# Nanobody variants against a transthyretin/hydroxyisourate hydrolase domain protein

Target, a transthyretin/hydroxyisourate hydrolase domain-containing protein from Pseudomonadota: MKSISSHVLDGVRGSDAIGLRVSAYRLAATGEKSKIVEVQTDRSGRLTIEVDPCDDDSETRYEFVFHSREYFAEHALDGLKSPIHETVIRLDLSEVETCCHVPIIMSPHTYSTWWSSSDR

Starting nanobody (VHH): QVQLVESGGGLVQAGGSLRLSCAASGYTFGLKMRGWFRQAPGKEREGVAAMNLKFGLKLYADSVKGRFTISRDKGKNTVYLQMDSLKPEDTATYYCAATDSYDFWNRVKHWGQGTQVTVSS

Computed backbone of the complex, before any changes:
Amino acid sequence: MKSISSHVLDGVRGSDAIGLRVSAYRLAATGEKSKIVEVQTDRSGRLTIEVDPCDDDSETRYEFVFHSREYFAEHALDGLKSPIHETVIRLDLSEVETCCHVPIIMSPHTYSTWWSSSDR
Amino acid sequence: QVQLVESGGGLVQAGGSLRLSCAASGYTFGLKMRGWFRQAPGKEREGVAAMNLKFGLKLYADSVKGRFTISRDKGKNTVYLQMDSLKPEDTATYYCAATDSYDFWNRVKHWGQGTQVTVSS
């Protein structure tokens, strides 16, 4: 099992992004994209999932879709008009031993993300 | 059409362990996720653990992470919840649940009848 976690920050209000919908997909080497889970960030703007990579190969990828426009619209921040509809992070877990933490700070016009081997 | 039957609940001392089982019968084709909710007296029902039936992806509530483990026996169409290091706060009725959606926390389609877990101090 490998742990994938995130902490989502609202870059407009300077707060945790609570209740943000995130969809996760597994991409097979064949190009097949399969939805595997959908969750919302918790009251601290966080999520964690555990993935079983036992049937993965070297070309398997995981894709996380952060539904950012939906979030800003629900908070009446969509009046800033941005073509950024959602933020997508595609991960290669083959090099991850146990934990992959992928925080994100987002606004309608920009986002920043990074990763670490430990949850912060 | 789908029936979920929980077993394994009971009374246990704090620090102890229990293993809950949820057997599914009937037409289970199309189910995507199975898992567990719980409801303590006077509280809202809350998600505990869930798994994707195809890819083995697992979710846990923060309050149980590291103490509870969801698993399954594909041959018996049964999902398990191993509960270790139990606390009085874990006292609740535990419901197994299933859905044909990937949004397990919000789109449960089938519920079990529930099994009581009581953790004494």

The site centres on target strand residues Ile36, Val37, Val39 and Ile49, a hydrophobic patch bordered by charged side chains. The nanobody covers it with Met33 from CDR1, Phe55, Leu57 and Leu59 from CDR2, and Tyr102 from CDR3. Backbone hydrogen bonds join binder Lys58 to target Glu50 and binder Tyr102 to target Glu38.

All structures and outcomes here are computed, with no affinities measured. Numbering is sequential along each chain, not an antibody scheme. Every change is in the binder, and each variant is compared with the parent sequence, the best design up to that point.

## L57K + K58M + L59W

This CDR2 variant is predicted to be strongly damaging. In the parent, Leu57 and Leu59 cover the target's hydrophobic patch, while Lys58 lies against target Met1. The variant has no reliable pose. Placing a charge and a bulky indole on the patch could explain this, but the changes cannot be judged separately.

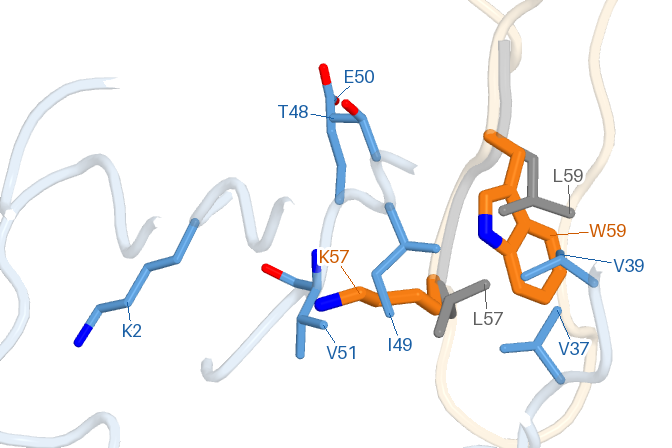
L57K and L59W laid onto the parent pose near target Val37, Val39 and Ile49, with old side chains gray, new ones orange and target residues blue. Here and below, any dashes link polar atoms that lie close in one sampled model; only those that persist from model to model count as bonds in the text.

## F55D + Y102K + N106H

Together these changes are predicted to be severely damaging. Parent Phe55 rests on target Arg26, Ser34 and Ile36, Tyr102 lies along target Lys35 to Val37, and Asn106 only grazes target Gln40. No dependable complex emerges, plausibly because two aromatic packing surfaces give way to charged groups.

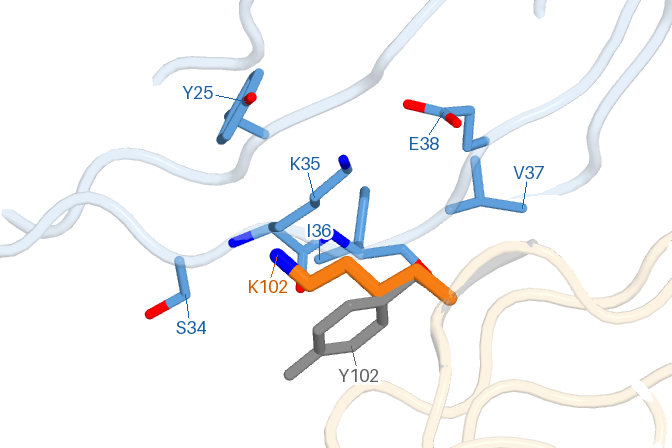
Y102K laid onto the parent pose beside target Lys35, Ile36, Val37 and Glu38.

## R34M + K54R + N106R

This combination is predicted to be strongly advantageous and becomes the parent sequence. Binder Lys54 has no steady contact, whereas Arg54 forms a salt bridge with target Glu32. Arg106 packs against target Gln40, which Asn106 hardly reaches. CDR1 position 34 has no lasting target contact as either residue. Arginine's reach may extend the interface at its edges, though no one change can take the credit.

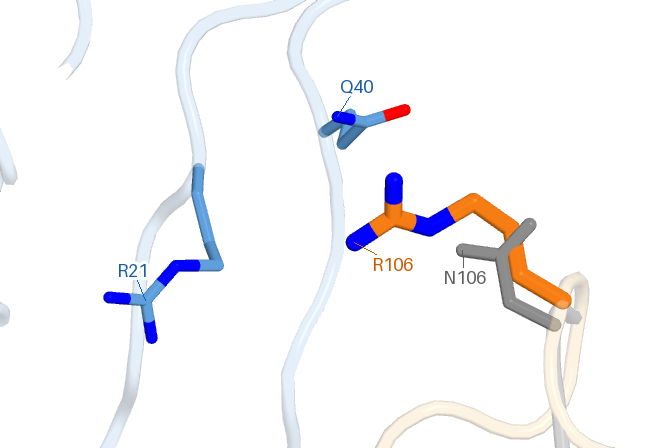
N106R beside target Arg21 and Gln40.

## F55L

Leucine at CDR2 position 55 is predicted to be very damaging. The Phe55 ring spans target Arg26, Ser34 and Ile36, and without it the binder cannot be placed confidently. Hydrophobicity alone seems insufficient: a flat ring can lie against both arginine and isoleucine in a way that branched leucine may not.

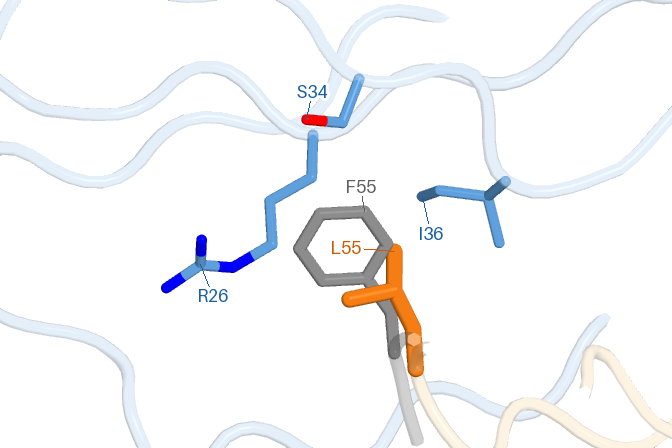
F55L with target Arg26, Ser34 and Ile36.

## R54H + F55L + Y102F

The prediction for this variant is again strongly damaging, with no reliable pose. It removes the arginine that pairs with target Glu32, the ring over target Ile36 and the hydroxyl of binder Tyr102. F55L has a large effect by itself, so little can be inferred about the other two changes.

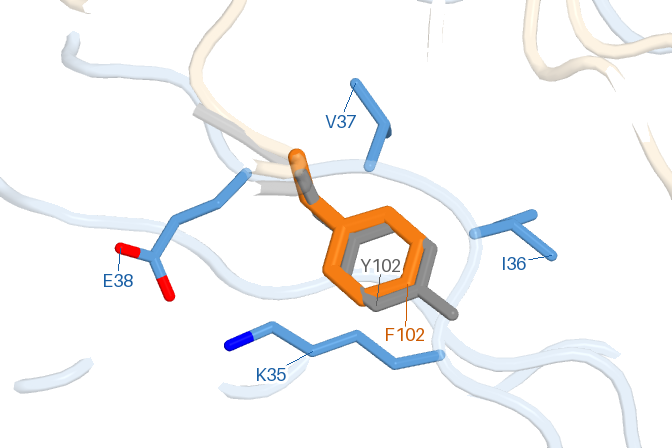
Y102F beside target Lys35, Ile36, Val37 and Glu38.

## L59F

L59F is predicted to be highly damaging. Parent Leu59 fits against target Val37, Val39 and Ile49, while the phenylalanine variant yields no convincing complex. This spot probably selects for shape, with a compact aliphatic side chain nesting among the branched target residues better than a rigid ring.

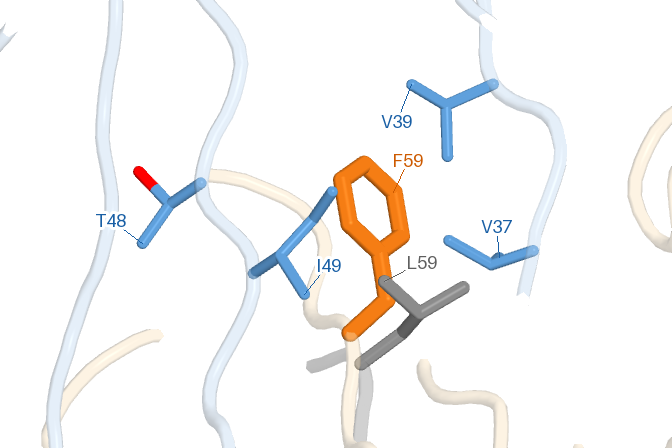
L59F with target Val37, Val39, Thr48 and Ile49.

## K58R

Arginine at CDR2 position 58 is predicted to be advantageous and is carried forward. Like lysine, it packs against target Met1 and keeps the backbone hydrogen bond to target Glu50. Its broad cationic tip may suit the acidic surroundings, but the unchanged contacts do not explain the gain.

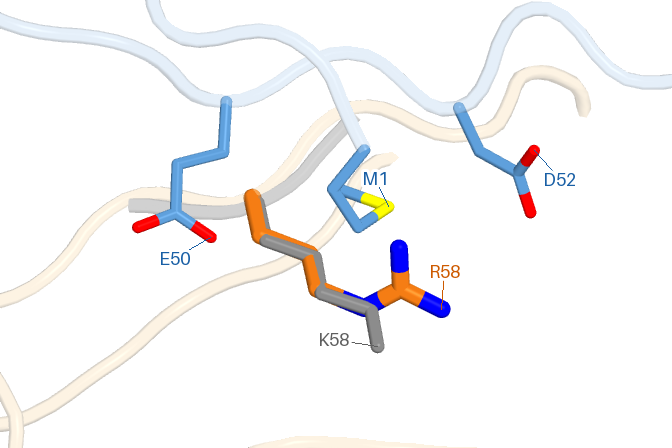
K58R near target Met1, Glu50 and Asp52.

## G56F

This CDR2 change is predicted to be strongly damaging. Phe56 retains glycine's backbone hydrogen bond to target Asp52 and adds packing against target Met1 and Asp52. However, binder Leu57 shifts from target Ile49 to Val51, and binder Arg106 loses its hydrogen bond to target Gln40 and approaches target Arg21. A hydrophobic ring beside an acidic loop may unsettle the wider interface.

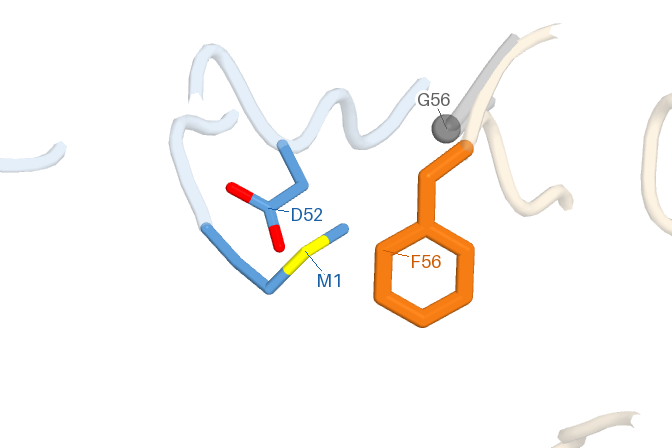
G56F beside target Met1 and Asp52.

## L57A

Shortening Leu57 is predicted to be advantageous, and Ala57 enters the parent sequence. Leucine touches target Ile36, Val37 and Ile49, whereas alanine keeps only Ile36, against which binder Asn52 now also packs. Binder Gly56 loses its backbone bond to target Asp52, and binder Arg106 sits near the like-charged target Arg21. The smaller residue may let CDR2 settle more comfortably, outweighing these apparent costs.

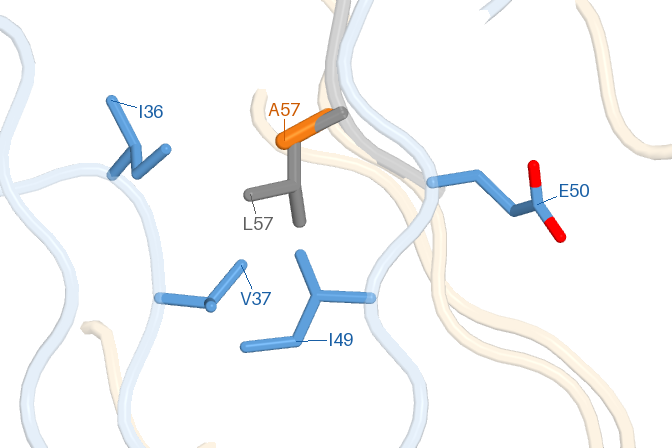
L57A with target Ile36, Val37, Ile49 and Glu50.

## K109N

K109N is predicted to be tolerated, with essentially no change, so the parent keeps lysine. Neither side chain at this CDR3 position makes steady contact with the target, which probably explains why the lost charge matters little.

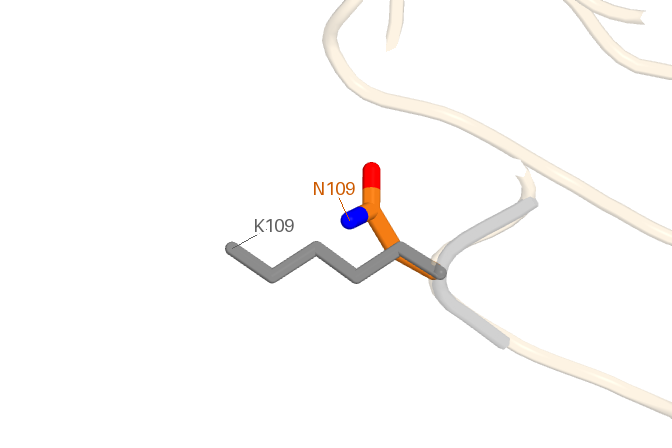
K109N, with no target residue close enough to be drawn.

## F104W

Tryptophan at CDR3 position 104 is predicted to be damaging. Both rings merely brush target Glu38, so the added bulk brings no new packing there. Elsewhere, binder Arg58 gains contact with target Glu50. These contacts offer no clear reason for the decline.

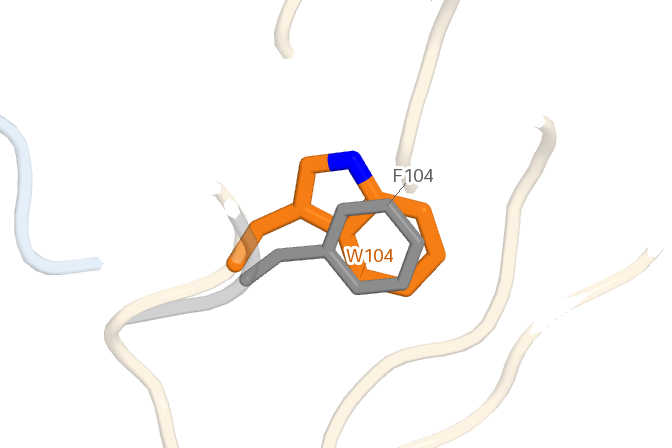
F104W, with no target residue near enough to appear.

## G56D + A57G + R106K

As a set, these changes are predicted to be severely damaging. Asp56 packs against target Asp52 and makes a backbone hydrogen bond to it, but brings like charges together. Gly57 gives up alanine's packing on target Ile36, and binder Phe55 loses that contact too. Lys106 preserves the interactions with target Gln40. Repulsion and a looser hold on target Ile36 are both plausible causes.

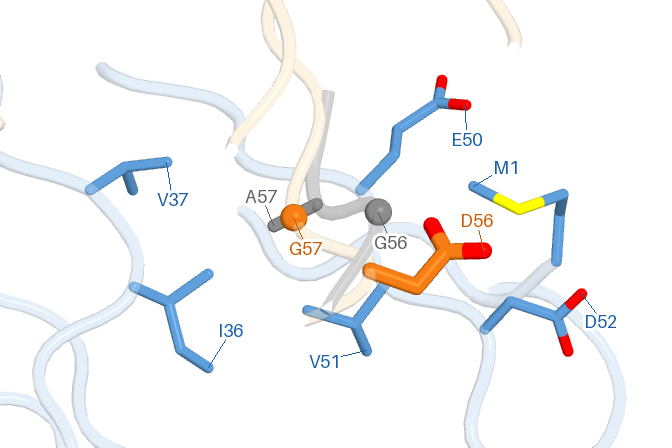
G56D and A57G near target Ile36, Val37, Glu50 and Asp52.

## Y102F

Alone, Y102F is predicted to be tolerated, making no real difference, and the parent retains tyrosine. Phenylalanine packs along the same target residues, Lys35, Ile36 and Val37, and keeps the backbone hydrogen bond to target Glu38. The ring and main chain appear to do the work, leaving the hydroxyl dispensable.

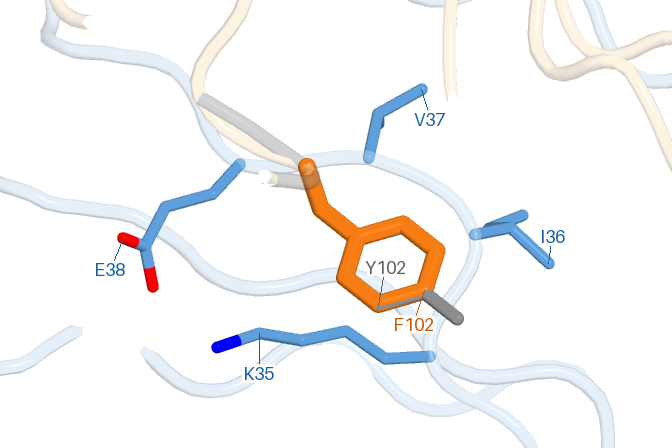
Y102F against target Lys35, Ile36, Val37 and Glu38.

## N52E + R54T + G56R

This CDR2 variant is predicted to be tolerated, about level with the parent, and is not adopted. Glu52 still packs on target Ile36 but lacks asparagine's hydrogen bond to its backbone, and Thr54 drops the salt bridge to target Glu32. In exchange, Arg56 pairs with target Asp52 and Asp55, and binder Arg58 also pairs with target Asp52. Gains and losses may cancel, and position 56 evidently can hold a large side chain in this setting.

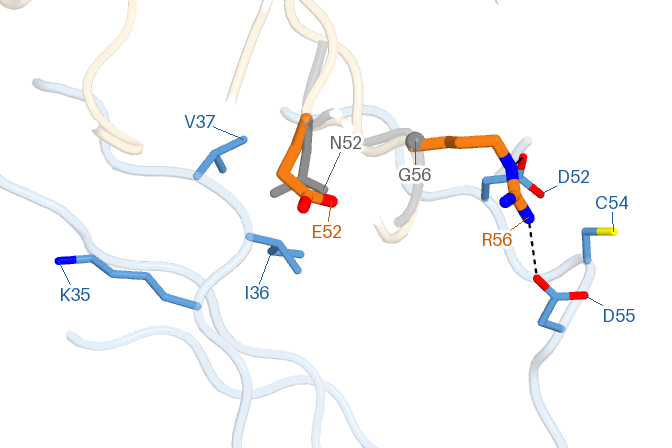
G56R and N52E near target Ile36, Asp52 and Asp55.

## F55R

F55R is predicted to be damaging. Arginine still packs against target Arg26 and Ile36, but loses phenylalanine's contact with target Ser34 and puts a positive charge beside target Arg26. Neighbouring binder Arg54 also loses its salt bridge to target Glu32. The planar guanidinium may partly mimic the ring, at an electrostatic cost.

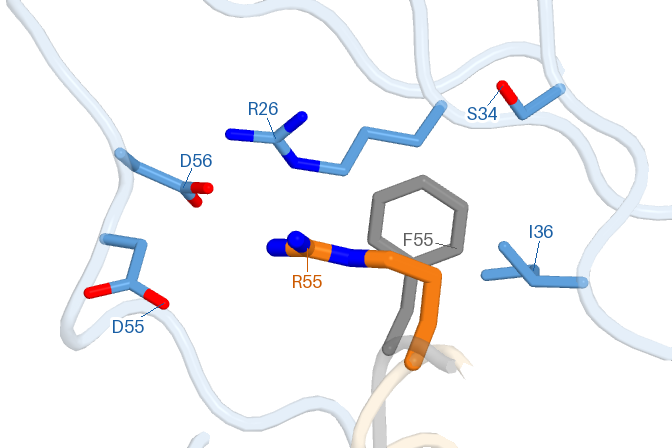
F55R with target Arg26, Ser34 and Ile36.

## L59Y + F104E + R106L

The predicted effect is strongly damaging, and no trustworthy pose is found. Tyrosine replaces the leucine on target Val37, Val39 and Ile49, glutamate takes a position near target Glu38, and leucine cannot reproduce arginine's hydrogen bond to target Gln40. The ring at 59 is a likely contributor given L59F, though any of the changes could matter.

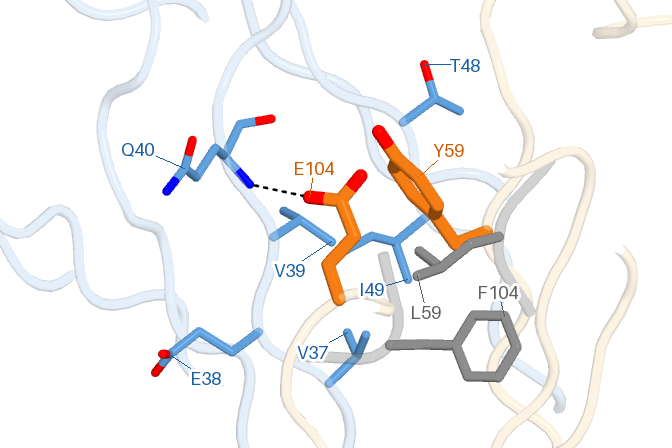
L59Y and F104E near target Val37, Glu38, Val39 and Ile49.

## N52M

Methionine at CDR2 position 52 is predicted to be very damaging. Parent Asn52 packs against target Ile36 and hydrogen bonds to its backbone, whereas the variant has no dependable pose. The Glu52 variant also lacks that bond yet is tolerated, so either its new salt bridges compensate or this position prefers a polar side chain.

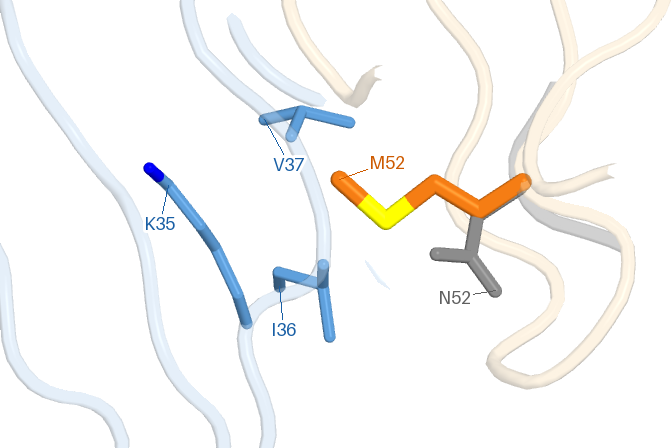
N52M laid onto the parent pose beside target Lys35, Ile36 and Val37.

## F55Y + R58S + L59K

This variant is predicted to be severely damaging. It adds a hydroxyl to the ring over target Ile36, shortens the side chain against target Met1, and places lysine where leucine meets target Val37, Val39 and Ile49. The complex cannot be modelled confidently. Burying a charge is a likely problem, and tyrosine's own effect at 55 remains unknown.

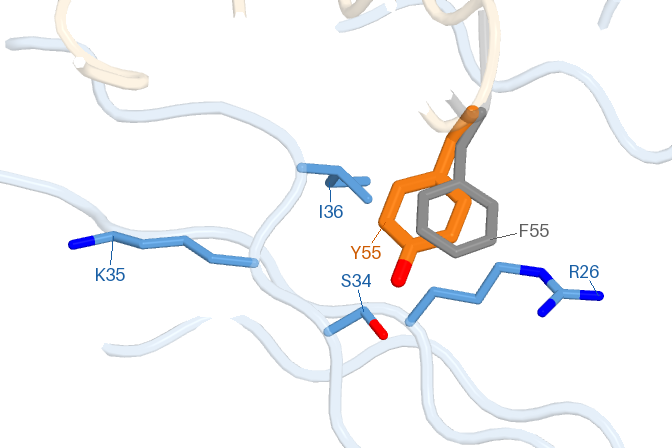
F55Y laid onto the parent pose near target Arg26, Ser34 and Ile36.

## Final design

The best design carries R34M + K54R + L57A + K58R + N106R. It is predicted to be strongly advantageous relative to the start, with a confidently modelled interface.

Final sequence: QVQLVESGGGLVQAGGSLRLSCAASGYTFGLKMMGWFRQAPGKEREGVAAMNLRFGARLYADSVKGRFTISRDKGKNTVYLQMDSLKPEDTATYYCAATDSYDFWRRVKHWGQGTQVTVSS

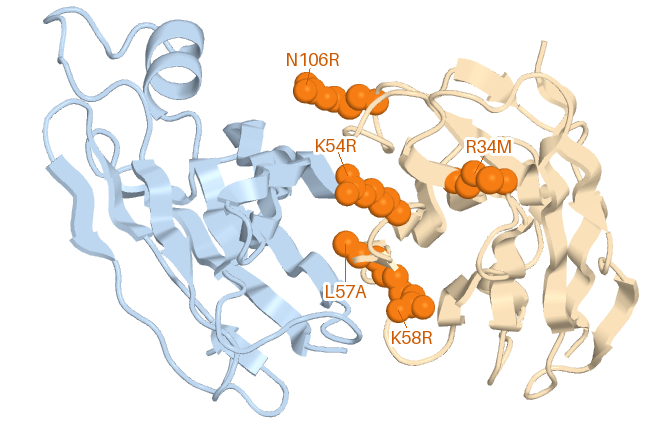
The whole final complex, with the target pale blue, the binder pale orange and side chains that differ from the start as orange spheres.

## What this target wants from a binder

The predictions favor a closely fitted hydrophobic centre: binder Phe55 over target Arg26 and Ile36, Leu59 against target Val37, Val39 and Ile49, and a small alanine at 57. Binder position 102 takes either tyrosine or phenylalanine along target Lys35 to Val37. Backbone bonds from binder positions 58 and 102 to target Glu50 and Glu38 persist in the best design, as does binder Asn52's bond to the backbone of target Ile36.

Around that centre, the predictions favor long, basic side chains. Arginine improves on lysine at binder position 58, while Arg54, facing target Glu32, and Arg106, facing target Gln40, are supported as part of a combination. Binder position 56 can remain glycine, with arginine a possible partner for the target's acidic loop.

The changes predicted to be worth avoiding are leucine or arginine at 55, phenylalanine at 56 or 59, methionine at 52 and tryptophan at 104. Combinations that put charge on the hydrophobic patch, or an acid beside target Asp52, also fare poorly.